# Nanobody design against mycothiol acetyltransferase

Target, mycothiol acetyltransferase from Rhodobacterales: MREIDEVTLRQFEARDLDWLVEAHAELYARTEGFDDSFAVLVSAILTDFVDHNDAIWERGWVAERNGWRLGSIFCVKSKDPLQAKLRLFLVQPEAQGLGLGRRLLETCMGFARDRGYAGMQLWTHESHAAACALYAAYGFELTDARPVRNFGVDLVEQTWKISF

Starting nanobody, numbered sequentially along the chain: EVQLQASGGGLVQAGGSLRLSCAASGSLSSLHVLAWYRQSPGKERELVAKSNSVSTTYADSVKGRFTISNDAAKNTVDLQMNSLKPEDTAVYYCNAVQVDRYDGPYTGDWVWGQGTQVTVSS

Structure prediction before any mutation:
């Protein structure tokens, strides 16, 4: 039995908010040098989701194994009602290499297809090489890249899109 | 446009208490997160506490001693600081962020208040 077969994906709930904020903040501080403003921004994004999400069109997932939360991914609406946004995609370091990223991405894309979205878009940073490789493997195309300074660091922000 | 103003700083002896207030020019309910930061001389600014509609969280260095509360009558979010230590000496800042759910990846309307000095003497 593979370790990934013990992982369950469930819907994100408000009780996960603090964990997910801290998981993002700790990972990005360690790997990218982000300052504490990232935690505040992620908290705001998740608070908006908790308060205003449309359960028909939007869903967040948390991956768990033996009571440990290992990752997340969100499908949310964009300004264009036919375009979904992928957000807050995270795989904890201890869960990397187990195919969890692929499973989360497939779940999110499957939800978007089942709801009838015509496509999906996301934003990431060039430095997230493993995620970028995964997006390309699933048919996303890089459509924009621009230098930005956020969270106390210089970054290259990328936009990726897919049509279904 | 929302504006923030931090106040309530001052000089206090170790073990004492202070209450800081972050006053908003607009409704606090339109803000997704309000946060308190501090900066000591020669150090980087650090997040002390943040509050949203779900919970409040605190830095390990202040947990159990500092508490965020909302004062709807004054339209403020306050930081109650108890059991103060000399290492809590810093300029304290509040900020807030509101996000538009349709904005791009790392956007939000950030609002910063001016700082208030807290000095804790031995």
């Amino acid at each position: 039995m593979r370790e990934i077969d013990e992982v369950t994906l469930r819907q994100f709930e408000a009780r996960d908010l603090d964990w997910l904020v801290e998981a993002h903040a700790e990972l990005y501080a360690r790997t990218e040098g982000f300052d504490d403003s990232f935690a505040v921004l992620v908290s705001a994004i998740l608070t908006d989701f908790v308060d205003h999400n449309d359960a028909i069109w939007e869903r967040g997932w948390v991956a768990e194994r033996n009571g440990w939360r290992l990752g997340s991914i969100f499908c949310v609406k964009s300004k264009d009602p036919l375009q979904a946004k992928l957000r807050l995609f995270l795989v904890q370091p201890e869960a990397q290499g187990l195919g969890l990223g692929r499973r989360l991405l497939e779940t999110c894309m499957g939800f978007a297809r089942d709801r009838g979205y015509a496509g999906m878009q996301l934003w990431t940073h060039e430095s997230h090489a493993a995620a970028c490789a995964l997006y390309a493997a699933y048919g996303f195309e890089l459509t924009d890249a621009r230098p930005v300074r956020n969270f106390g660091v210089d970054l290259v922000e990328q936009t990726w899109k897919i049509s279904f | 446009e929302v504006q923030l103003q931090a106040s309530g700083g001052g000089l206090v002896q170790a073990g004492g208490s202070l209450r800081l207030s972050c006053a908003a020019s607009g409704s606090l309910s339109s803000l997704h997160v309000l946060a308190w930061y501090r900066q000591s001389p020669g150090k980087e600014r650090e997040l002390v506490a943040k509050s949203n509609s779900v919970s409040t969280t605190y830095a390990d260095s202040v947990k159990g001693r500092f508490t965020i509360s909302n004062d709807a009558a004054k339209n403020t979010v306050d930081l109650q600081m108890n059991s103060l230590k000399p290492e809590d000496t810093a300029v304290y800042y509040c900020n807030a962020v509101q996000v538009d759910r349709y904005d791009g990846p790392y956007t939000g309307d950030w609002v910063w208040g001016q700082g208030t000095q807290v000095t804790v003497s031995s």

All structures and binding effects described here are computed, not measured.

## Trial 1

The binder's CDR1 histidine 32, which touches target Ala44 and Thr47 and hydrogen-bonds to Asp48, changes to asparagine. Of the two sequences, the variant is the better predicted binder and becomes the parent sequence. Asn32 keeps only the Ala44 contact, while binder Asp103 gains a salt bridge to target Lys79. A smaller residue may let the loops settle better.

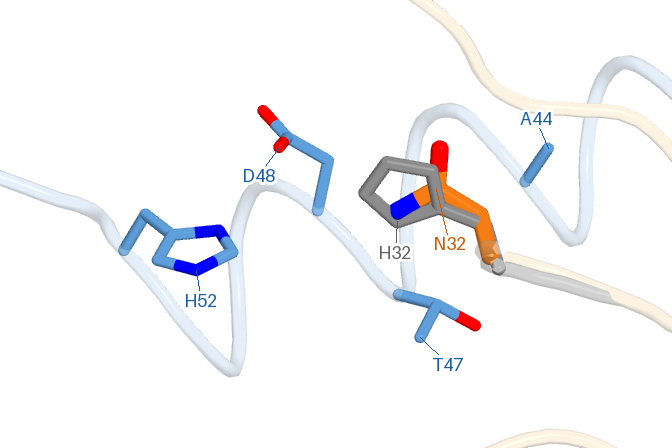
Histidine 32 to asparagine near target Ala44, Thr47 and Asp48, with the old side chain gray, the new orange and target residues blue. In every panel, a dashed line is a polar contact in that particular model; some don't hold up in repeat predictions, and the text doesn't count them.

## Trial 2

Valine 54 to alanine in CDR2 joins proline 105 to glycine and tyrosine 106 to arginine in CDR3. The valine touches target Ala14, Leu17 and Val50, the proline Trp123 and Glu157, and the tyrosine Phe38. Predicted binding falls far below the parent sequence's. Ala54 and Gly105 make little contact, and Arg106 pairs with target Glu157 but approaches the like-charged Arg146. Lost packing and repulsion may both contribute.

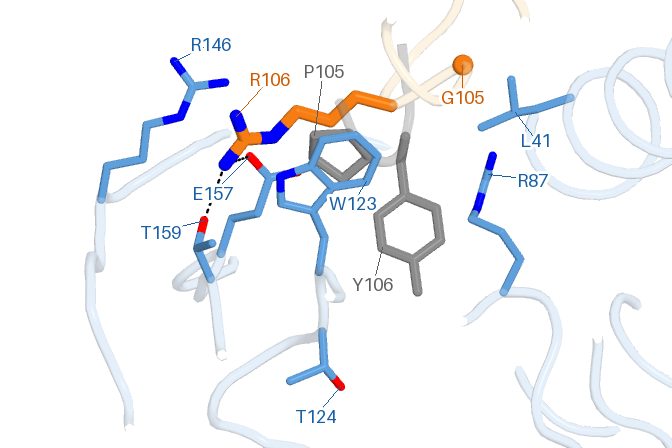
Tyrosine 106 to arginine and proline 105 to glycine near target Trp123, Arg146 and Glu157.

## Trial 3

CDR2 serine 53, hydrogen-bonded to target Asp51, changes to alanine. The complex is predicted to form far less readily. Alanine cannot make that bond, and binder Asn52 loses its own to target Thr47, suggesting that the hydroxyl steadies the loop.

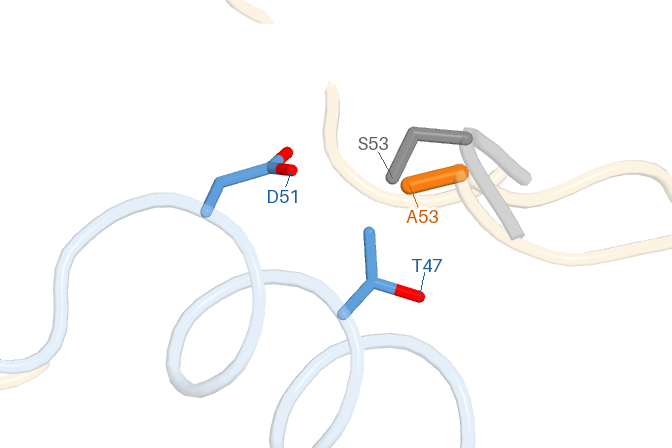
Serine 53 to alanine near target Thr47 and Asp51.

## Trial 4

This trial combines serine 55 to tyrosine, tyrosine 102 to phenylalanine and tyrosine 106 to tryptophan. The originals respectively hydrogen-bond to target Asp18, lie along Lys77, Ser78 and Lys79, and touch Phe38. In a word, the prediction is worse. Phe102 keeps its contacts and Trp106 gains hydrophobic ones, but Tyr55 trades the Asp18 bond for one to target Arg15's backbone. That trade may be costly, though it is not isolated.

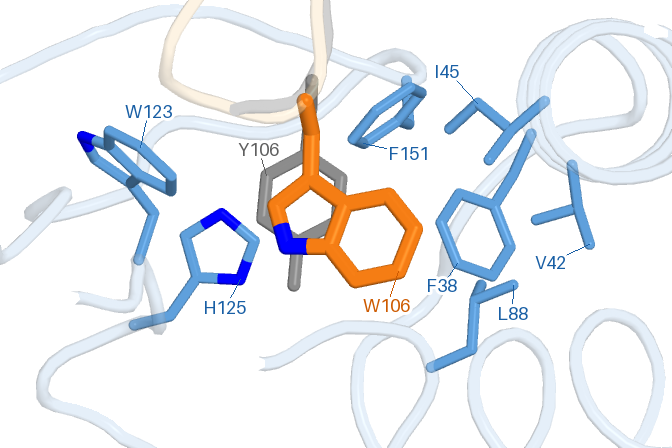
Tyrosine 106 to tryptophan near target Phe38, Ile45, Leu88 and Phe151.

## Trial 5

CDR3 arginine 101, which touches target His52 and forms salt bridges with Asp48 and Glu58, changes to asparagine. Of the two, the parent sequence is expected to bind better. Asn101 hydrogen-bonds to Asp48 and retains a backbone bond to target Lys85, but probably lacks the charge and reach this acidic patch favors.

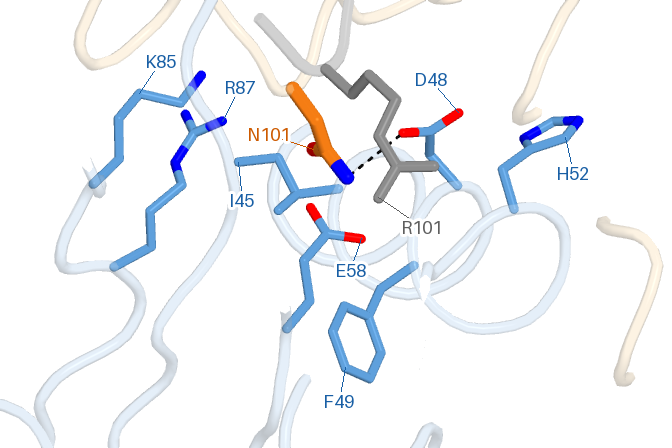
Arginine 101 to asparagine near target Asp48, His52 and Glu58.

## Trial 6

The swaps are tyrosine 102 to proline, glycine 104 to valine and proline 105 to aspartate. The tyrosine lies along target Lys77 to Lys79, the glycine grazes Lys85 and Trp123, and the proline touches Trp123 and Glu157. The variant's modelled binding badly underperforms the parent sequence's. It cannot be placed reliably on the target, so contacts offer no explanation.

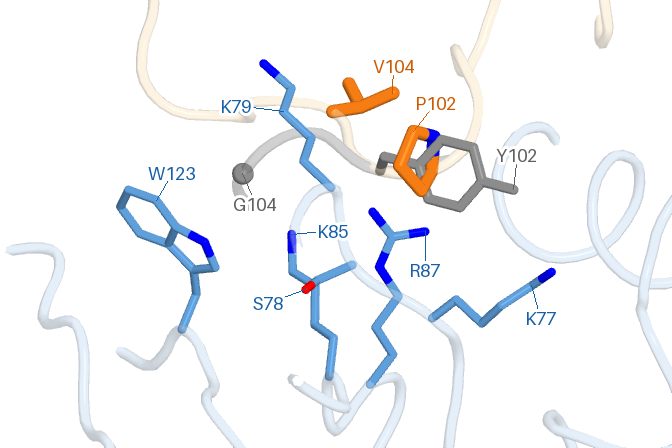
Tyrosine 102 to proline and glycine 104 to valine near target Lys77, Lys79 and Trp123.

## Trial 7

Proline 105, resting against target Trp123 and Glu157, changes to valine. The complex is predicted to form about as readily, and the parent sequence stays. Val105 only brushes those residues and target Arg87, so the proline ring seems dispensable here.

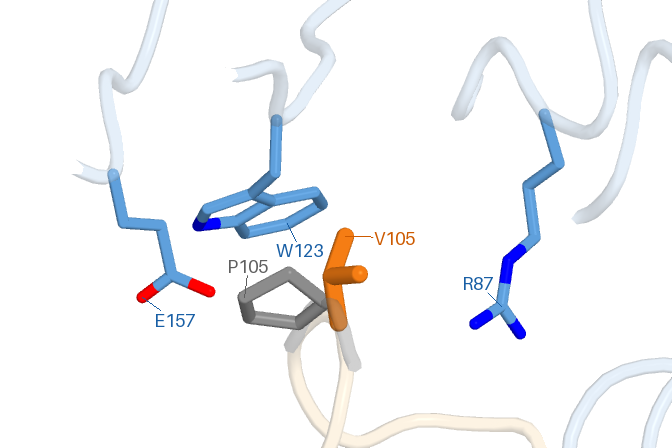
Proline 105 to valine near target Arg87, Trp123 and Glu157.

## Trial 8

Arginine 101, the partner of target Asp48 and Glu58, changes to tyrosine. The computed verdict is worse. Tyr101 merely leans on Asp48. As with asparagine, the salt bridges vanish, suggesting that bulk cannot replace positive charge.

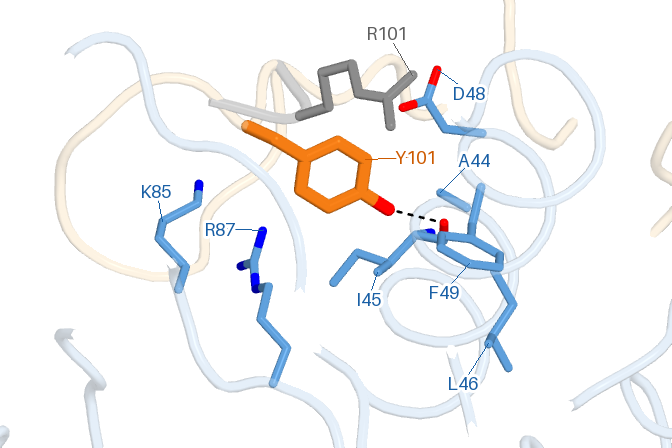
Arginine 101 to tyrosine near target Asp48, Lys85 and Arg87.

## Trial 9

Glycine 104, which grazes target Lys85 and Trp123, changes to tyrosine. Neither sequence is clearly the better predicted binder, so glycine stays. The ring meets target Trp123 and Glu157, but binder Asp103 loses its bridge to target Lys79, perhaps cancelling the gain.

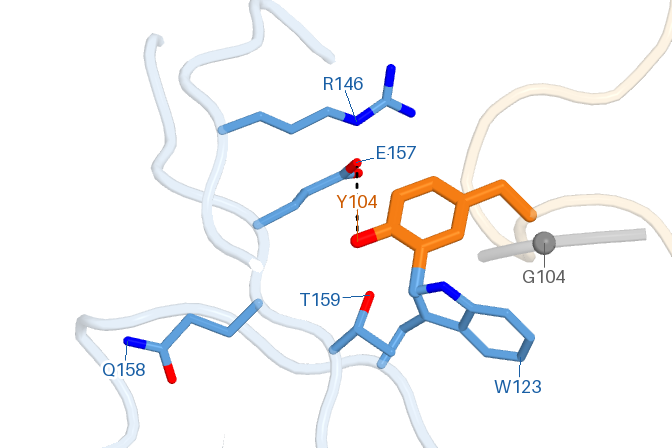
Glycine 104 to tyrosine near target Trp123 and Glu157.

## Trial 10

CDR2 asparagine 52, hydrogen-bonded to target Ser43 and Thr47, changes to threonine. The variant's predicted binding outperforms the parent sequence's, and the swap carries forward. Thr52 sits against Thr47 without either bond, and binder Lys50 now bonds to Ser43. The compact, branched side chain may fit this helix better.

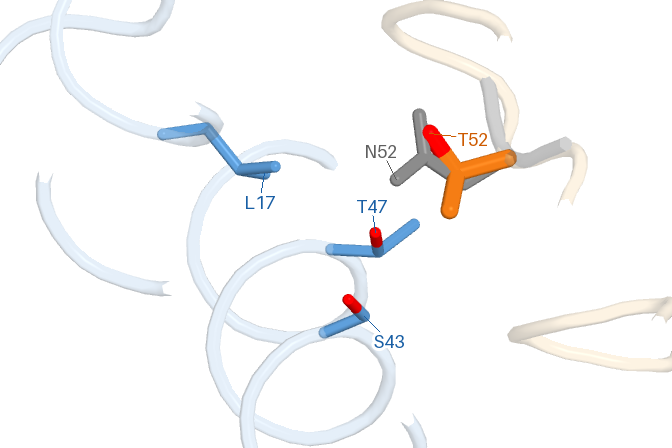
Asparagine 52 to threonine near target Ser43 and Thr47.

## Trial 11

Glycine 104, now skimming target Arg87 and Trp123, changes to proline. The modelled complex forms about as readily, leaving the parent sequence unchanged. Pro104 makes no lasting contact, and the loop apparently tolerates its rigidity.

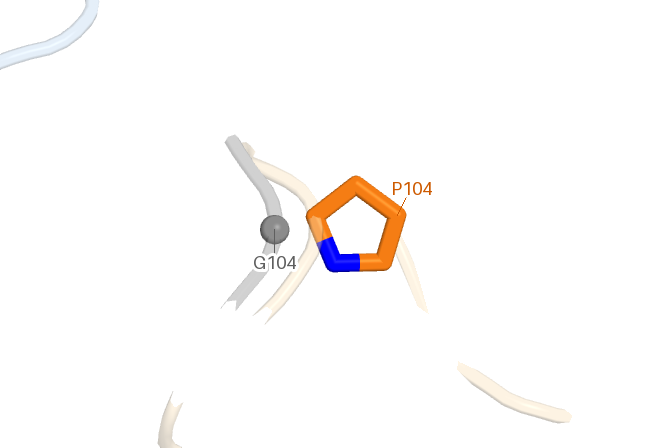
Glycine 104 to proline, with no target residue close enough to draw.

## Trial 12

This trial takes asparagine 32 to lysine, arginine 101 to leucine and tyrosine 102 to aspartate. These residues respectively touch target Ala44, pair with Asp48 and Glu58, and line Lys77 to Lys79. In short, the prediction is much worse. Lys32 gains salt bridges to target Asp48 and Asp51, but Leu101 keeps only its backbone bond and Asp102 touches only Lys79. The CDR3 losses probably outweigh the new pairing.

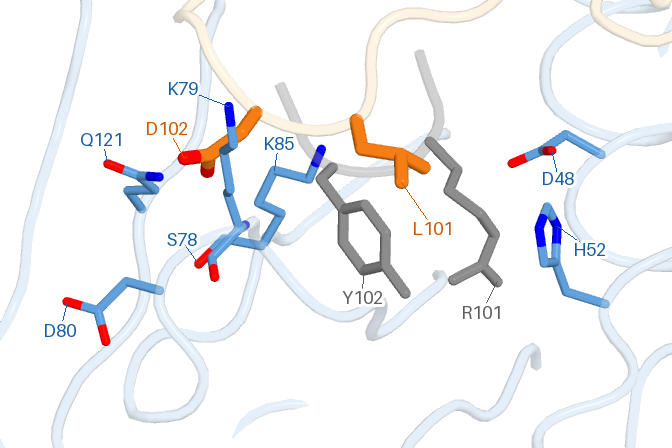
Arginine 101 to leucine and tyrosine 102 to aspartate near target Asp48, His52 and Lys79.

## Trial 13

CDR2 serine 55, hydrogen-bonded to target Asp18, changes to isoleucine. The parent sequence is by far the better predicted binder. Ile55 sets a hydrocarbon against the carboxylate, and binder Lys50 loses its bond to target Ser43. As the tyrosine variant hinted, Asp18 seems to favor a small hydrogen-bond donor.

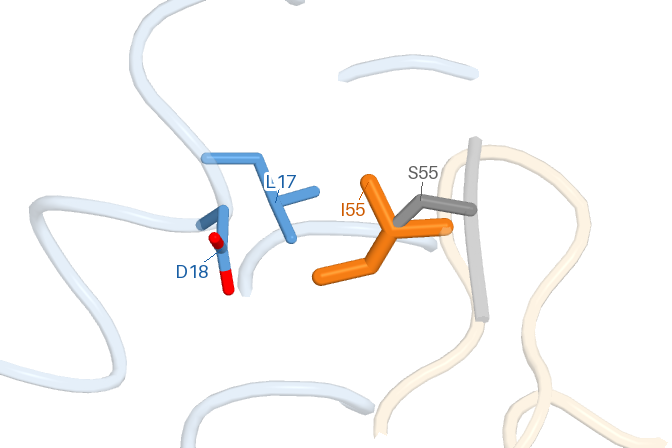
Serine 55 to isoleucine near target Leu17 and Asp18.

## Trial 14

Asparagine 32 to arginine accompanies serine 55 to glycine and arginine 101 to tyrosine. The originals respectively engage target Ala44, Asp18, and the Asp48 and Glu58 pair. Computed binding trails the parent sequence's by a wide margin. No dependable binding arrangement emerges, though removing polar anchors from CDR2 and CDR3 together is a plausible cause.

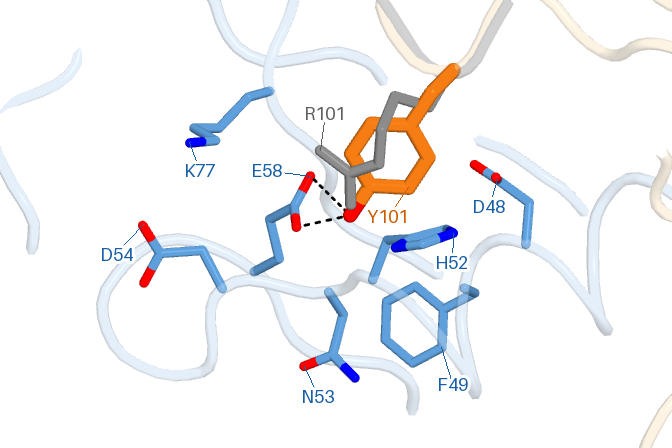
Arginine 101 to tyrosine near target Asp48, His52 and Glu58.

## Trial 15

The swaps are CDR1 leucine 31 to phenylalanine, glycine 104 to proline and tyrosine 106 to tryptophan. The leucine has no stable contact, the glycine skims target Arg87 and Trp123, and the tyrosine touches Phe38, Leu41, His125 and Phe151. The complex is predicted to form more readily, and this becomes the parent sequence.

Phe31 still has no target partner. Pro104 meets target Trp123, Pro105 shifts toward Ile45 and Arg87, and Trp106 lies against Trp123 and Asn150 while hydrogen-bonding to Glu157. The rearranged loop may fit better, but no swap earns sole credit: Pro104 alone was neutral, and Trp106 also appeared in a weaker design.

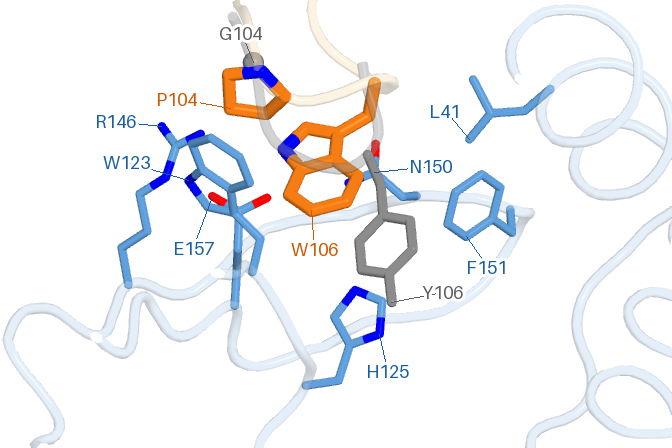
Tyrosine 106 to tryptophan and glycine 104 to proline near target Trp123, Asn150 and Glu157.

## Trial 16

This trial combines CDR2 lysine 50 to serine with CDR3 asparagine 95 to serine and tyrosine 102 to alanine. The lysine bonds to target Ser43, the asparagine grazes Val40, and the tyrosine lines Lys77 to Lys79. The one-word prediction is worse. Neither serine holds a target contact and Ala102 touches only Lys79, so the shorter side chains probably sacrifice useful surface.

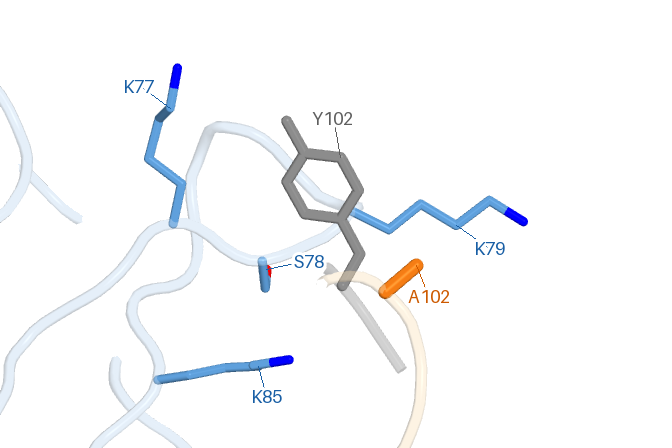
Tyrosine 102 to alanine near target Lys77, Ser78 and Lys79.

## Trial 17

Proline 104, against target Trp123, changes to leucine. Neither version is predicted to bind clearly better, so proline stays. Leu104 adds target Gln121, but binder Pro105 and Trp106 lose some contacts, possibly an even exchange.

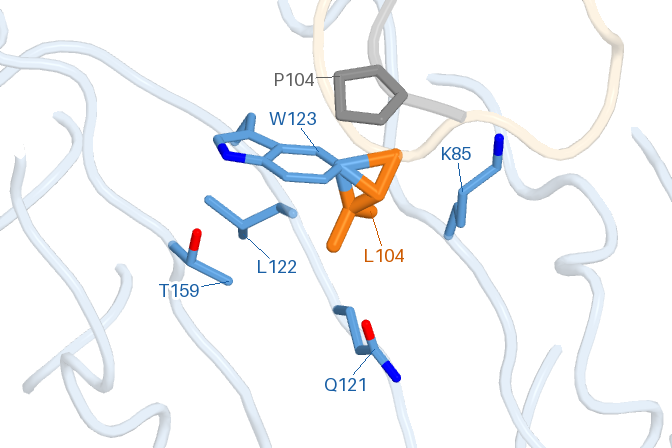
Proline 104 to leucine near target Gln121 and Trp123.

## Trial 18

The swaps are serine 53 to asparagine, asparagine 95 to proline and tryptophan 106 to tyrosine. The serine bonds to target Asp51, the asparagine grazes Val40, and the tryptophan bonds to Glu157 beside Trp123. Predicted binding greatly underperforms the parent sequence's. Asn53 keeps its bond, while Tyr106 stays nearby but loses the one to Glu157. Contacts hardly explain so large a drop, though Pro95 may distort the base of CDR3.

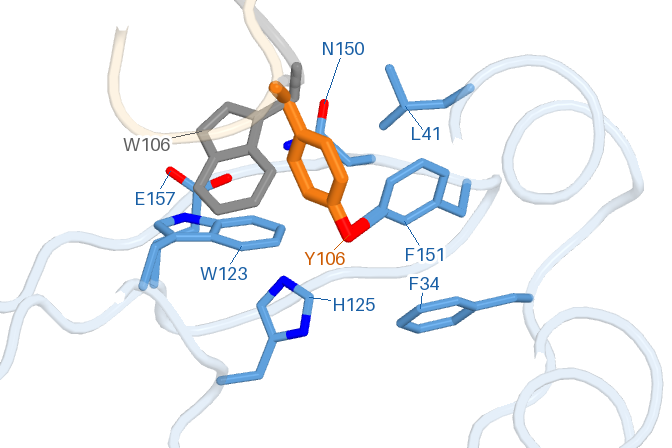
Tryptophan 106 to tyrosine near target Trp123, Phe151 and Glu157.

## The resulting design and what the target favors

The best design comes from trial 15 and carries Phe31, Asn32, Thr52, Pro104 and Trp106. Its interface is confidently modelled, and it is predicted to bind far better than the starting nanobody.

Final sequence: EVQLQASGGGLVQAGGSLRLSCAASGSLSSFNVLAWYRQSPGKERELVAKSTSVSTTYADSVKGRFTISNDAAKNTVDLQMNSLKPEDTAVYYCNAVQVDRYDPPWTGDWVWGQGTQVTVSS

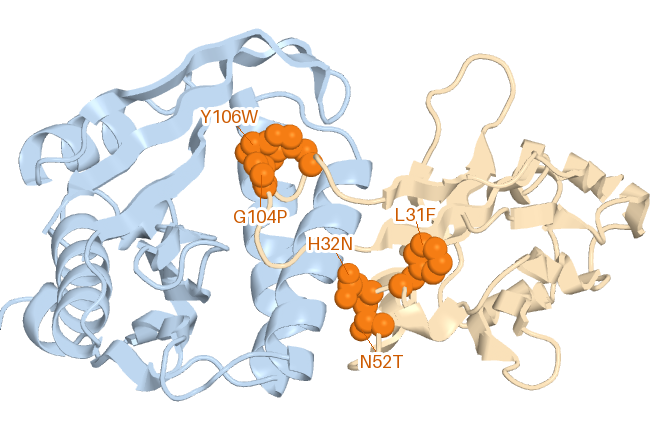
The final complex, with the target pale blue, the binder pale orange and side chains that differ from the start as orange spheres.

The predictions favor small hydroxyl side chains at binder positions 53 and 55, facing target Asp51 and Asp18, and arginine at 101 to reach target Asp48 and Glu58. They prefer asparagine over histidine at binder position 32 and threonine over asparagine at 52, although both give up hydrogen bonds.

Binder Val33, Leu47, Val99 and Trp110 cover the target helix around Val40 and Ala44, but were never varied. Grouped swaps tentatively support a ring at binder position 102, along target Lys77 to Lys79, and tryptophan at 106, beside target Trp123 and Glu157. Binder position 104 tolerates varied shapes, and 105 accepts valine.

The predictions argue against nonpolar residues at binder positions 53 and 55 and against removing the charge at 101. Extra contacts elsewhere did not make up for losing these polar anchors.